Binder design against a Legionellales DNA primase

A phenylalanine wedged between an arginine and a run of lysines stands out in this site on DNA primase from Legionellales. Its positively charged loop adjoins a largely nonpolar patch, and the binder is a helical miniprotein of 89 residues. Nothing here has been measured: every structure and outcome is a prediction.

Target sequence: MRNKMNRFKKKFNRDSLPNPGQYFREQGLKLTGGGEWKSALCPFHADTNPSLRLRLDSGGFRCMSCGVHGGDVLAFHMQLYKIDFITAAKQLGAWEDRP

Starting binder: DKKLIRDLIKLIKATIDFIEKLIELLEAELDDEEANDAIQPIQHNIRNKYPIENERVDERFERIQEILVERFERIKDILERIRERIRNQ

The predicted pose of the binder on its target:
Amino acid sequence: MRNKMNRFKKKFNRDSLPNPGQYFREQGLKLTGGGEWKSALCPFHADTNPSLRLRLDSGGFRCMSCGVHGGDVLAFHMQLYKIDFITAAKQLGAWEDRP
Amino acid sequence: DKKLIRDLIKLIKATIDFIEKLIELLEAELDDEEANDAIQPIQHNIRNKYPIENERVDERFERIQEILVERFERIKDILERIRERIRNQ
Repeated sequence: MRNKMNRFKKKFNRDSLPNPGQYFREQGLKLTGGGEWKSALCPFHADTNPSLRLRLDSGGFRCMSCGVHGGDVLAFHMQLYKIDFITAAKQLGAWEDRP
Repeated sequence: DKKLIRDLIKLIKATIDFIEKLIELLEAELDDEEANDAIQPIQHNIRNKYPIENERVDERFERIQEILVERFERIKDILERIRERIRNQ
């Protein structure tokens, strides 16, 4: 019988992801606007008007110009740096590496 | 009412999508660590693709995923035993 308790243990901890506001500012984004959706210049395409929309509660984002989108800072990080899930989760401190 | 129906439809679509991804993992014949590492990005992608707003519907989806992973583990074990038996013919 296999040891199921250790086999499919969740290594990804979503609660360990960084605060979205702090994360986005660390990526160099200048956030404007007073509502739930902040605006910024999109880093995914050559943008001259603030077309990127961001939620600071979830880290959700969508660019109204190029269409890039995601539901949290992990999705943003993966797409911005073109890296896989586990690598991005490790970089953001949300991957439990120990067995 | 309309929001609830939309979330229930997302639950169904997300469940189907997750099942399809789990089937792909079974076909890939991964070892346990590889399978576990592959399931977590799948769950993350599905959560972002089908964002559920209703808290009770979201809790239901989390429970469904737990059940499906448990079933995946059992099916994976069965397939490994069958494959081993075929090799020993």

The binder's second helix lies across the site, while its third meets target Arg7 and Phe8. Every swap is made in the binder, and each variant is built on and compared with the current lead, initially the starting design.

1. Q: What happens on changing Gln40 to Glu? A: The calculation strongly disfavors it. From the second helix, Gln40 hydrogen-bonds to the backbone of target Lys9, Lys11 and Phe12, whereas the variant has no reliable placement. Glutamate cannot donate hydrogen bonds, and partly burying its charge beside target Trp95 may be costly.

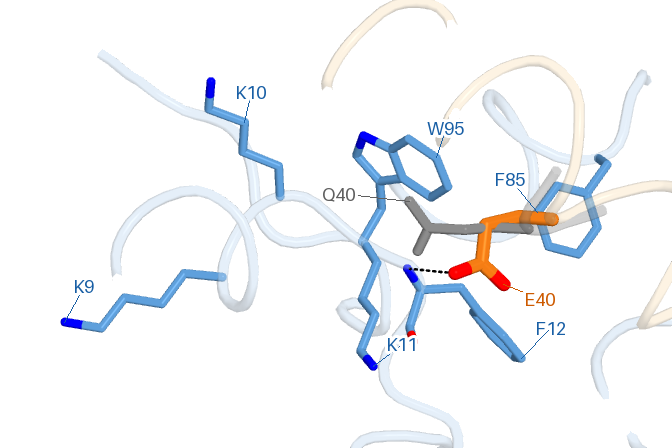
Gln40 to Glu near target Lys9 to Phe12 and Trp95, with the old side chain gray, the new one orange and target residues blue. Each close-up shows one of several predicted models, with close polar atoms joined by dashes; the discussion ignores those that don't recur across predictions.

2. Q: How does Glu80 to Tyr fare? A: It is heavily disfavored, and the docking becomes uncertain. Glu80, in the third helix, has no lasting contact with the target, so contacts do not explain this.

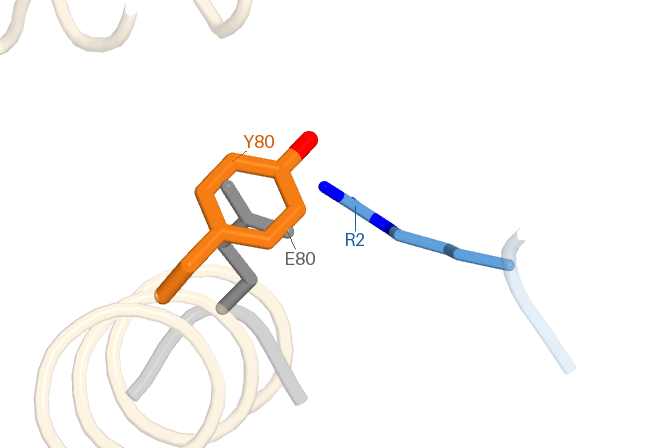
Glu80 to Tyr, overlaid on the earlier pose, with target Arg2.

3. Q: What follows from Arg47 to Ile? A: This variant is strongly disfavored. Arg47, in the second helix, rests against target Arg14 despite their matching charges. Isoleucine removes that repulsion, yet no dependable complex emerges; a branched, greasy side chain may suit this polar spot poorly.

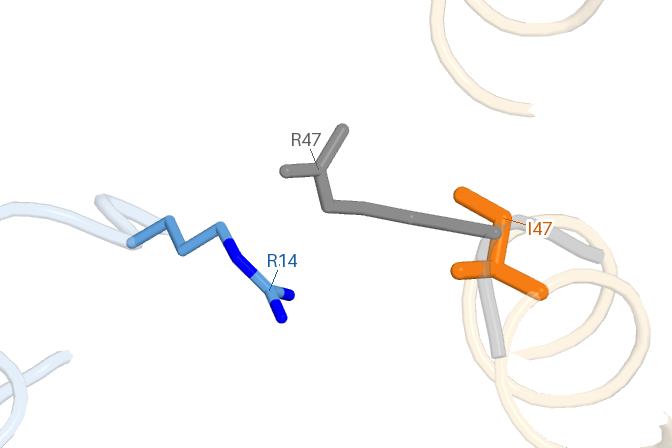
Arg47 to Ile beside target Arg14.

4. Q: What about Glu33 to Gln with Glu62 to Tyr? A: The pair is sharply disfavored, leaving the binder's position unresolved. Glu33, in the second helix, forms a salt bridge with target Lys11, and Glu62, in the third, grazes target Lys10. Removing acids near lysines may hurt, but neither swap is isolated.

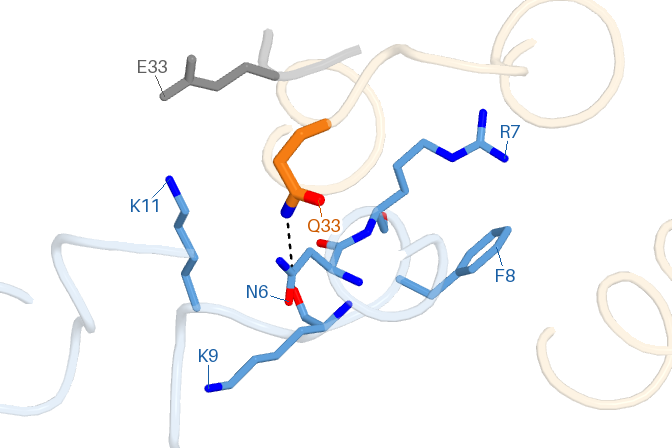
Glu33 to Gln with target Asn6 to Lys9 and Lys11.

5. Q: How is Phe72 to Ile judged? A: The calculation disfavors it and finds no trustworthy pose. Phe72 leans on target Phe8 from the third helix, and the smaller isoleucine probably replaces that ring contact poorly.

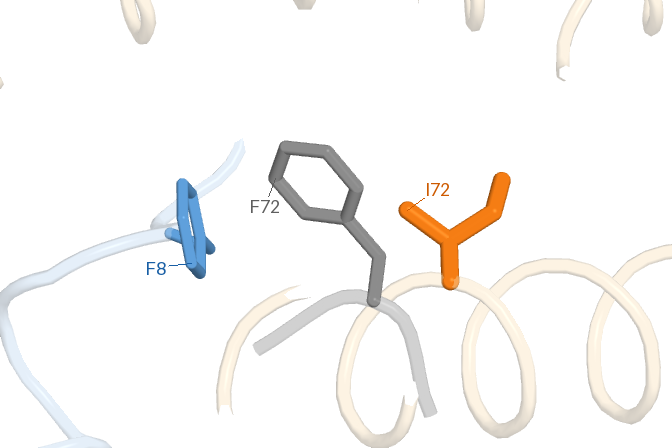
Phe72 to Ile, overlaid on the earlier pose, with target Phe8.

6. Q: What comes of Glu33 to Met? A: It is strongly disfavored, with no settled binding mode. Methionine, like glutamine, cannot form the salt bridge to target Lys11, which suggests that charge here helps position the starting design.

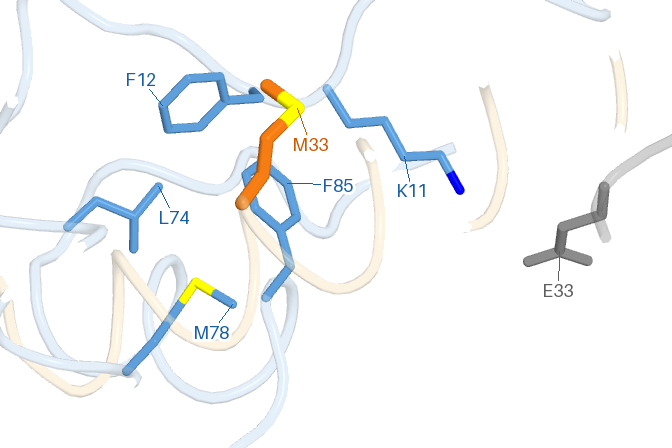
Glu33 to Met, overlaid on the earlier pose, with target Lys11, Phe12, Leu74, Met78 and Phe85.

7. Q: Where does Asn48 to Phe lead? A: The calculation disfavors it by a wide margin and cannot place the binder securely. Asn48, in the second helix, hydrogen-bonds to the backbone of target Gly71. A phenyl ring cannot make that bond and may crowd the loop.

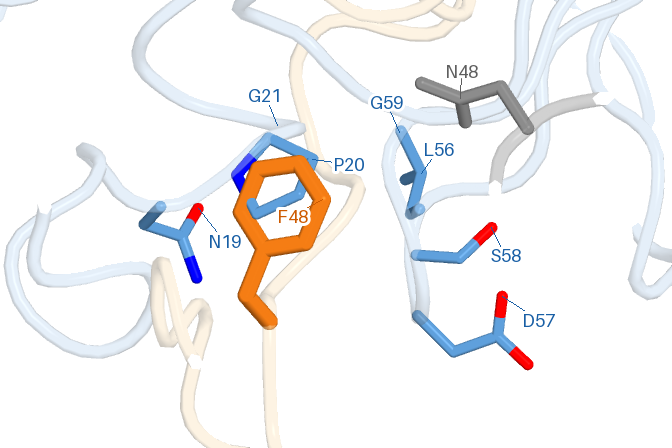
Asn48 to Phe, overlaid on the earlier pose, with target Asn19 to Gly21 and Leu56 to Gly59.

8. Q: What results from Arg74 to Phe plus Asp77 to Tyr? A: The combination is disfavored, and its pose is doubtful. In the third helix, Arg74 only brushes target Lys4, while Asp77 forms a salt bridge with target Arg7. Losing that bridge is a plausible cause, though either swap could contribute.

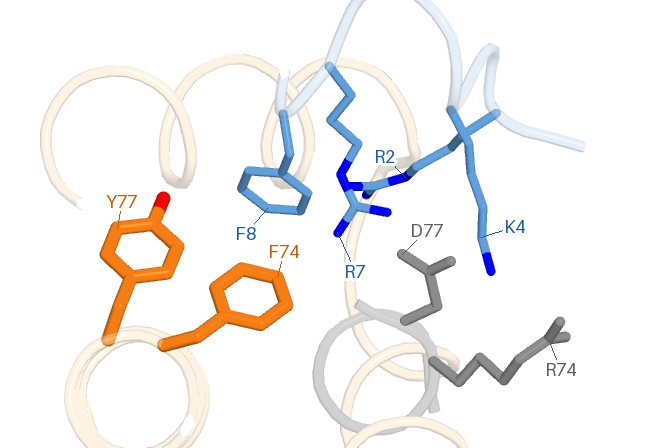
Arg74 to Phe and Asp77 to Tyr, overlaid on the earlier pose, with target Arg2, Lys4, Arg7 and Phe8.

9. Q: What does His44 to Trp do? A: It is strongly favored and becomes the current lead. From the second helix, His44 sits against target Phe12, Leu74, Ala75 and Phe85 and hydrogen-bonds to Asp72. Tryptophan keeps all of this and reaches target Met78, probably filling the nonpolar pocket better while still offering a ring NH. Binder Glu73 gains a backbone bond to target Arg7, while the Glu33 salt bridge and Asn48 backbone bond disappear, so neither seems indispensable here.

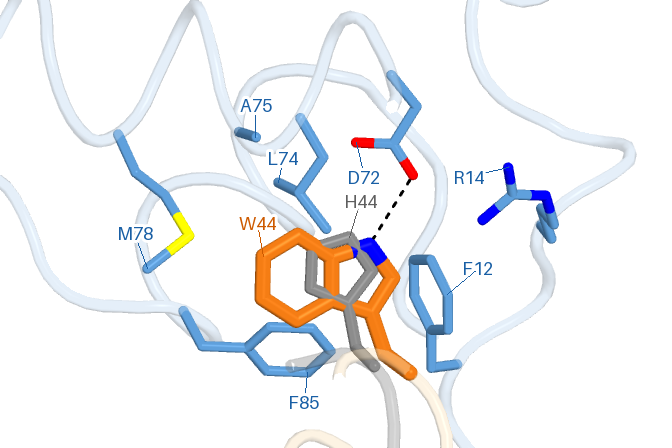
His44 to Trp among target Phe12, Asp72, Leu74, Ala75, Met78 and Phe85.

10. Q: How do Gln40 to Tyr and Glu73 to Phe fare together? A: They are disfavored. Tyrosine reaches target Phe85 but keeps only the Lys11 bond among glutamine's backbone links. In the third helix, Phe73 gives up glutamate's bonds to the backbone of target Arg7 and Phe8, and binder Asp32 and Ala35 also lose touch with that loop. Either swap might loosen the modelled grip.

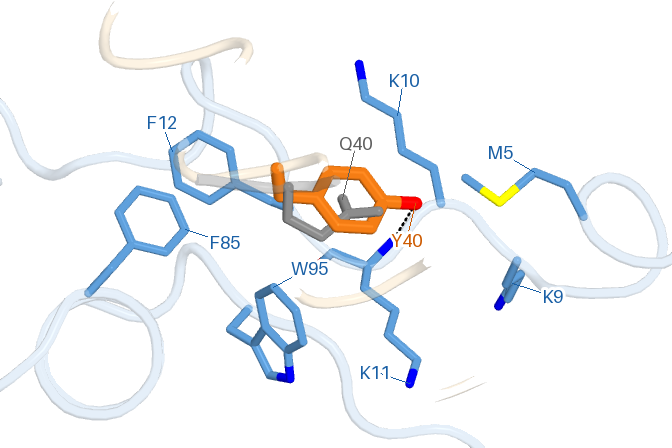
Gln40 to Tyr with target Lys9 to Phe12, Phe85 and Trp95.

11. Q: What is the effect of Pro41 to Glu? A: The calculation favors it, making this the current lead. Both residues lie against target Phe85, and binder Glu73 loses its backbone bond to target Arg7, so contacts do not explain the gain. Removing proline may steady the second helix, and an acid may complement the positively charged target.

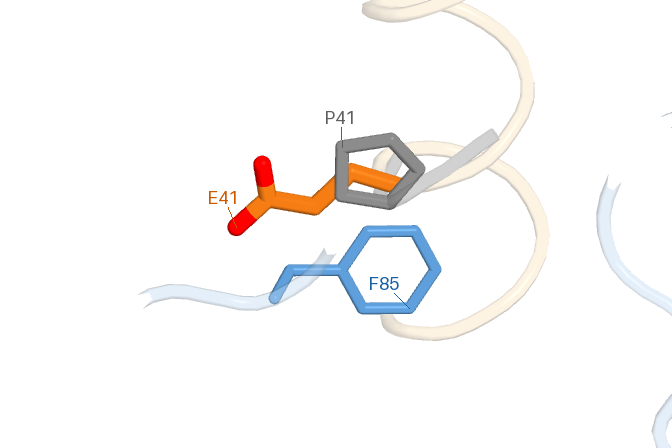
Pro41 to Glu beside target Phe85.

12. Q: What about Asp58 to Leu? A: The calculation is indifferent, and the current lead stays. Asp58, in the third helix, only skims target Arg14, and leucine makes no persistent contact, so little seems to be at stake.

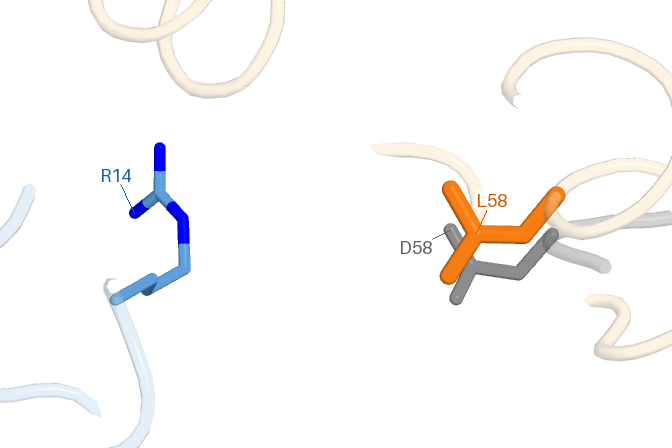
Asp58 to Leu near target Arg14.

13. Q: What happens on changing Trp44 to His? A: The reversal is disfavored. Histidine keeps the hydrogen bond to target Asp72 but loses Ala75 and Met78. Binder Asn48 regains its backbone bond to target Gly71 and Gln40 meets target Phe85, evidently without compensating. This supports pocket filling as tryptophan's advantage.

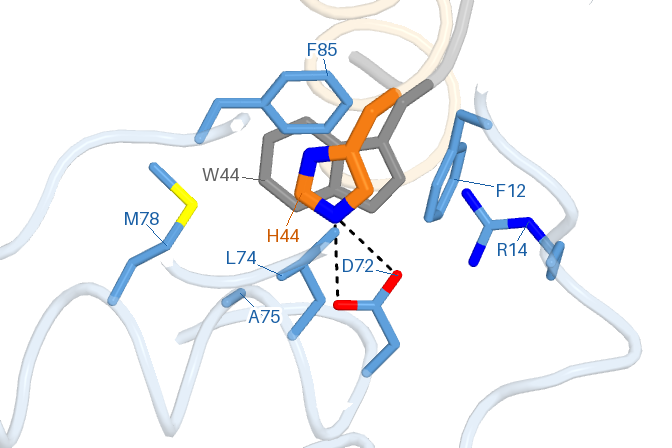
Trp44 to His among target Phe12, Asp72, Leu74, Ala75, Met78 and Phe85.

14. Q: How is Arg47 to Asp with Glu73 to Gln judged? A: The pair is neither favored nor disfavored, and is not kept. Asp47 removes the like-charge pairing but scarcely reaches target Arg14. Gln73 trades a salt bridge with target Arg7 for a hydrogen bond to Asn6. The effects may cancel or both be small; either way, Arg47 appears replaceable in this setting.

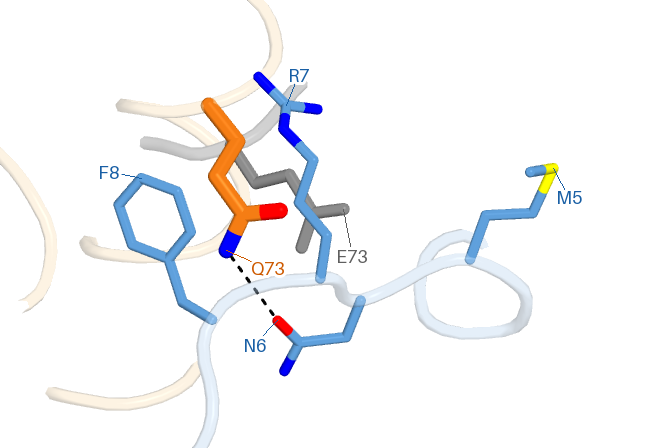
Glu73 to Gln with target Met5 to Phe8.

15. Q: What follows from Gln40 to Leu with Val69 to Ile? A: The calculation favors the pair, which becomes the current lead. Leucine gives up the backbone hydrogen bonds and nestles among target Phe8, Lys11, Phe12 and Trp95. Ile69, in the third helix, touches target Phe8 as valine does. Binder Asn36 now leans on target Lys9 and Glu66 forms a salt bridge with target Lys10, while binder Asp32, Ala35 and Phe72 leave Phe8. Better nonpolar packing may explain the gain, but neither swap can be credited alone.

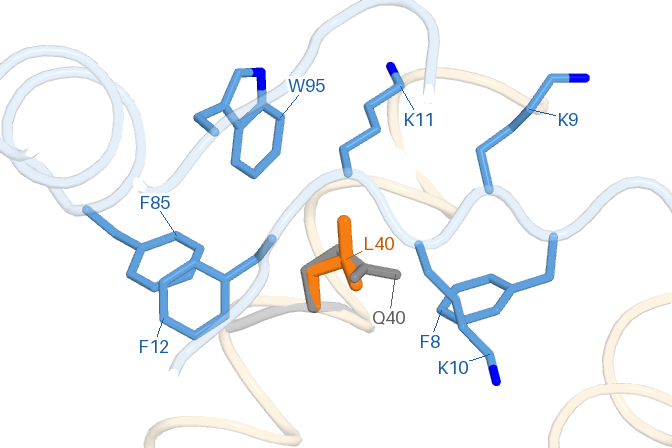
Gln40 to Leu with target Phe8 to Phe12, Phe85 and Trp95.

16. Q: What does Asn48 to Gln do? A: The outcome is essentially unchanged, so asparagine stays. In the current lead it hydrogen-bonds to target Arg14, whereas glutamine bonds to target Asp72 and the Gly71 backbone. One polar arrangement seems as good as the other.

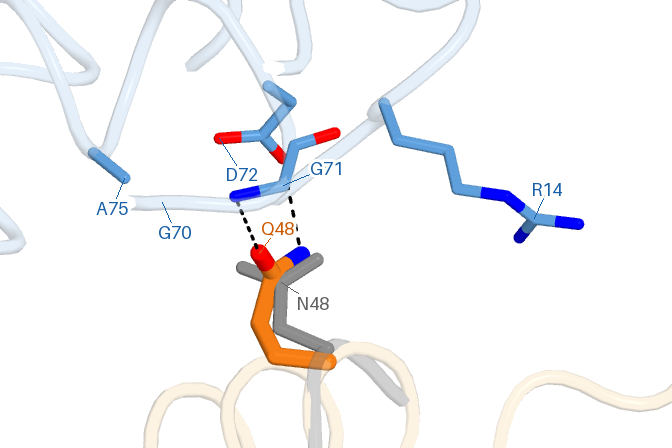
Asn48 to Gln with target Arg14, Gly71 and Asp72.

17. Q: What comes of Asp37 to Glu with Leu40 to Ile? A: This variant is disfavored. In the second helix, Glu37 still touches target Ile86 and Trp95 but lacks aspartate's salt bridge to Lys11. Ile40 exchanges contact with target Phe8 for Phe85. Binder Asp32, Ala35 and Phe72 return to Phe8, while Asn36 stops resting on target Lys9. Side-chain length and branching probably matter, though the swaps cannot be separated.

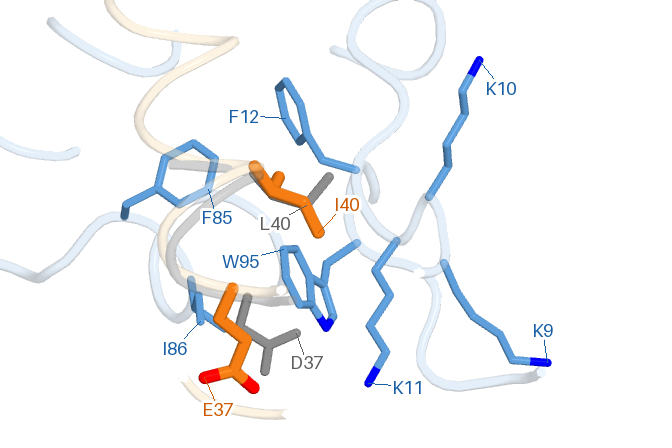
Leu40 to Ile and Asp37 to Glu with target Lys11, Phe12, Phe85, Ile86 and Trp95.

The best design overall is variant 15, which carries Gln40 to Leu, Pro41 to Glu, His44 to Trp and Val69 to Ile. The calculation strongly favors it over the start and models its interface with confidence.

Final binder: DKKLIRDLIKLIKATIDFIEKLIELLEAELDDEEANDAILEIQWNIRNKYPIENERVDERFERIQEILIERFERIKDILERIRERIRNQ

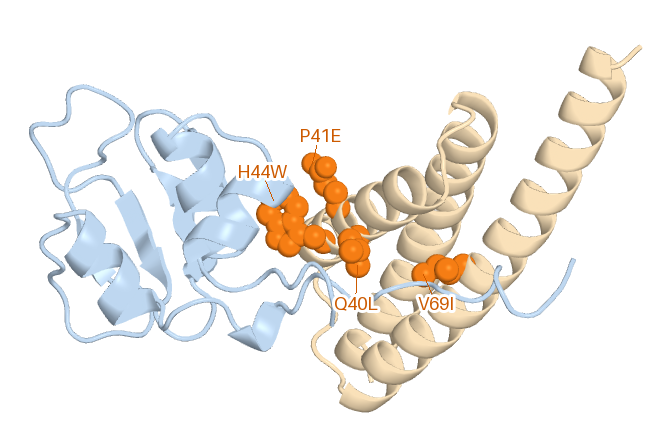
The final complex, with the target pale blue, the binder pale orange and side chains that differ from the start as orange spheres.

For this target, the predictions most clearly favor tryptophan at binder position 44, filling the pocket from target Phe12 to Met78 and Phe85 while bonding to Asp72. They prefer glutamate to proline at 41, and favor Leu40 together with Ile69, both against target Phe8, where binder Asn36 and Ile39 also sit. Around this core, the favored design sets Glu33 and Asp37 against target Lys11 and Glu66 against Lys10, with an amide side chain at 48.

The predictions argue against glutamate at 40, isoleucine at 47 or 72, phenylalanine at 48, tyrosine at 80 and loss of charge at 33, although these were tested only on the starting design. Pairs that put aromatic rings in place of acids near the target's basic loop are also consistently disfavored.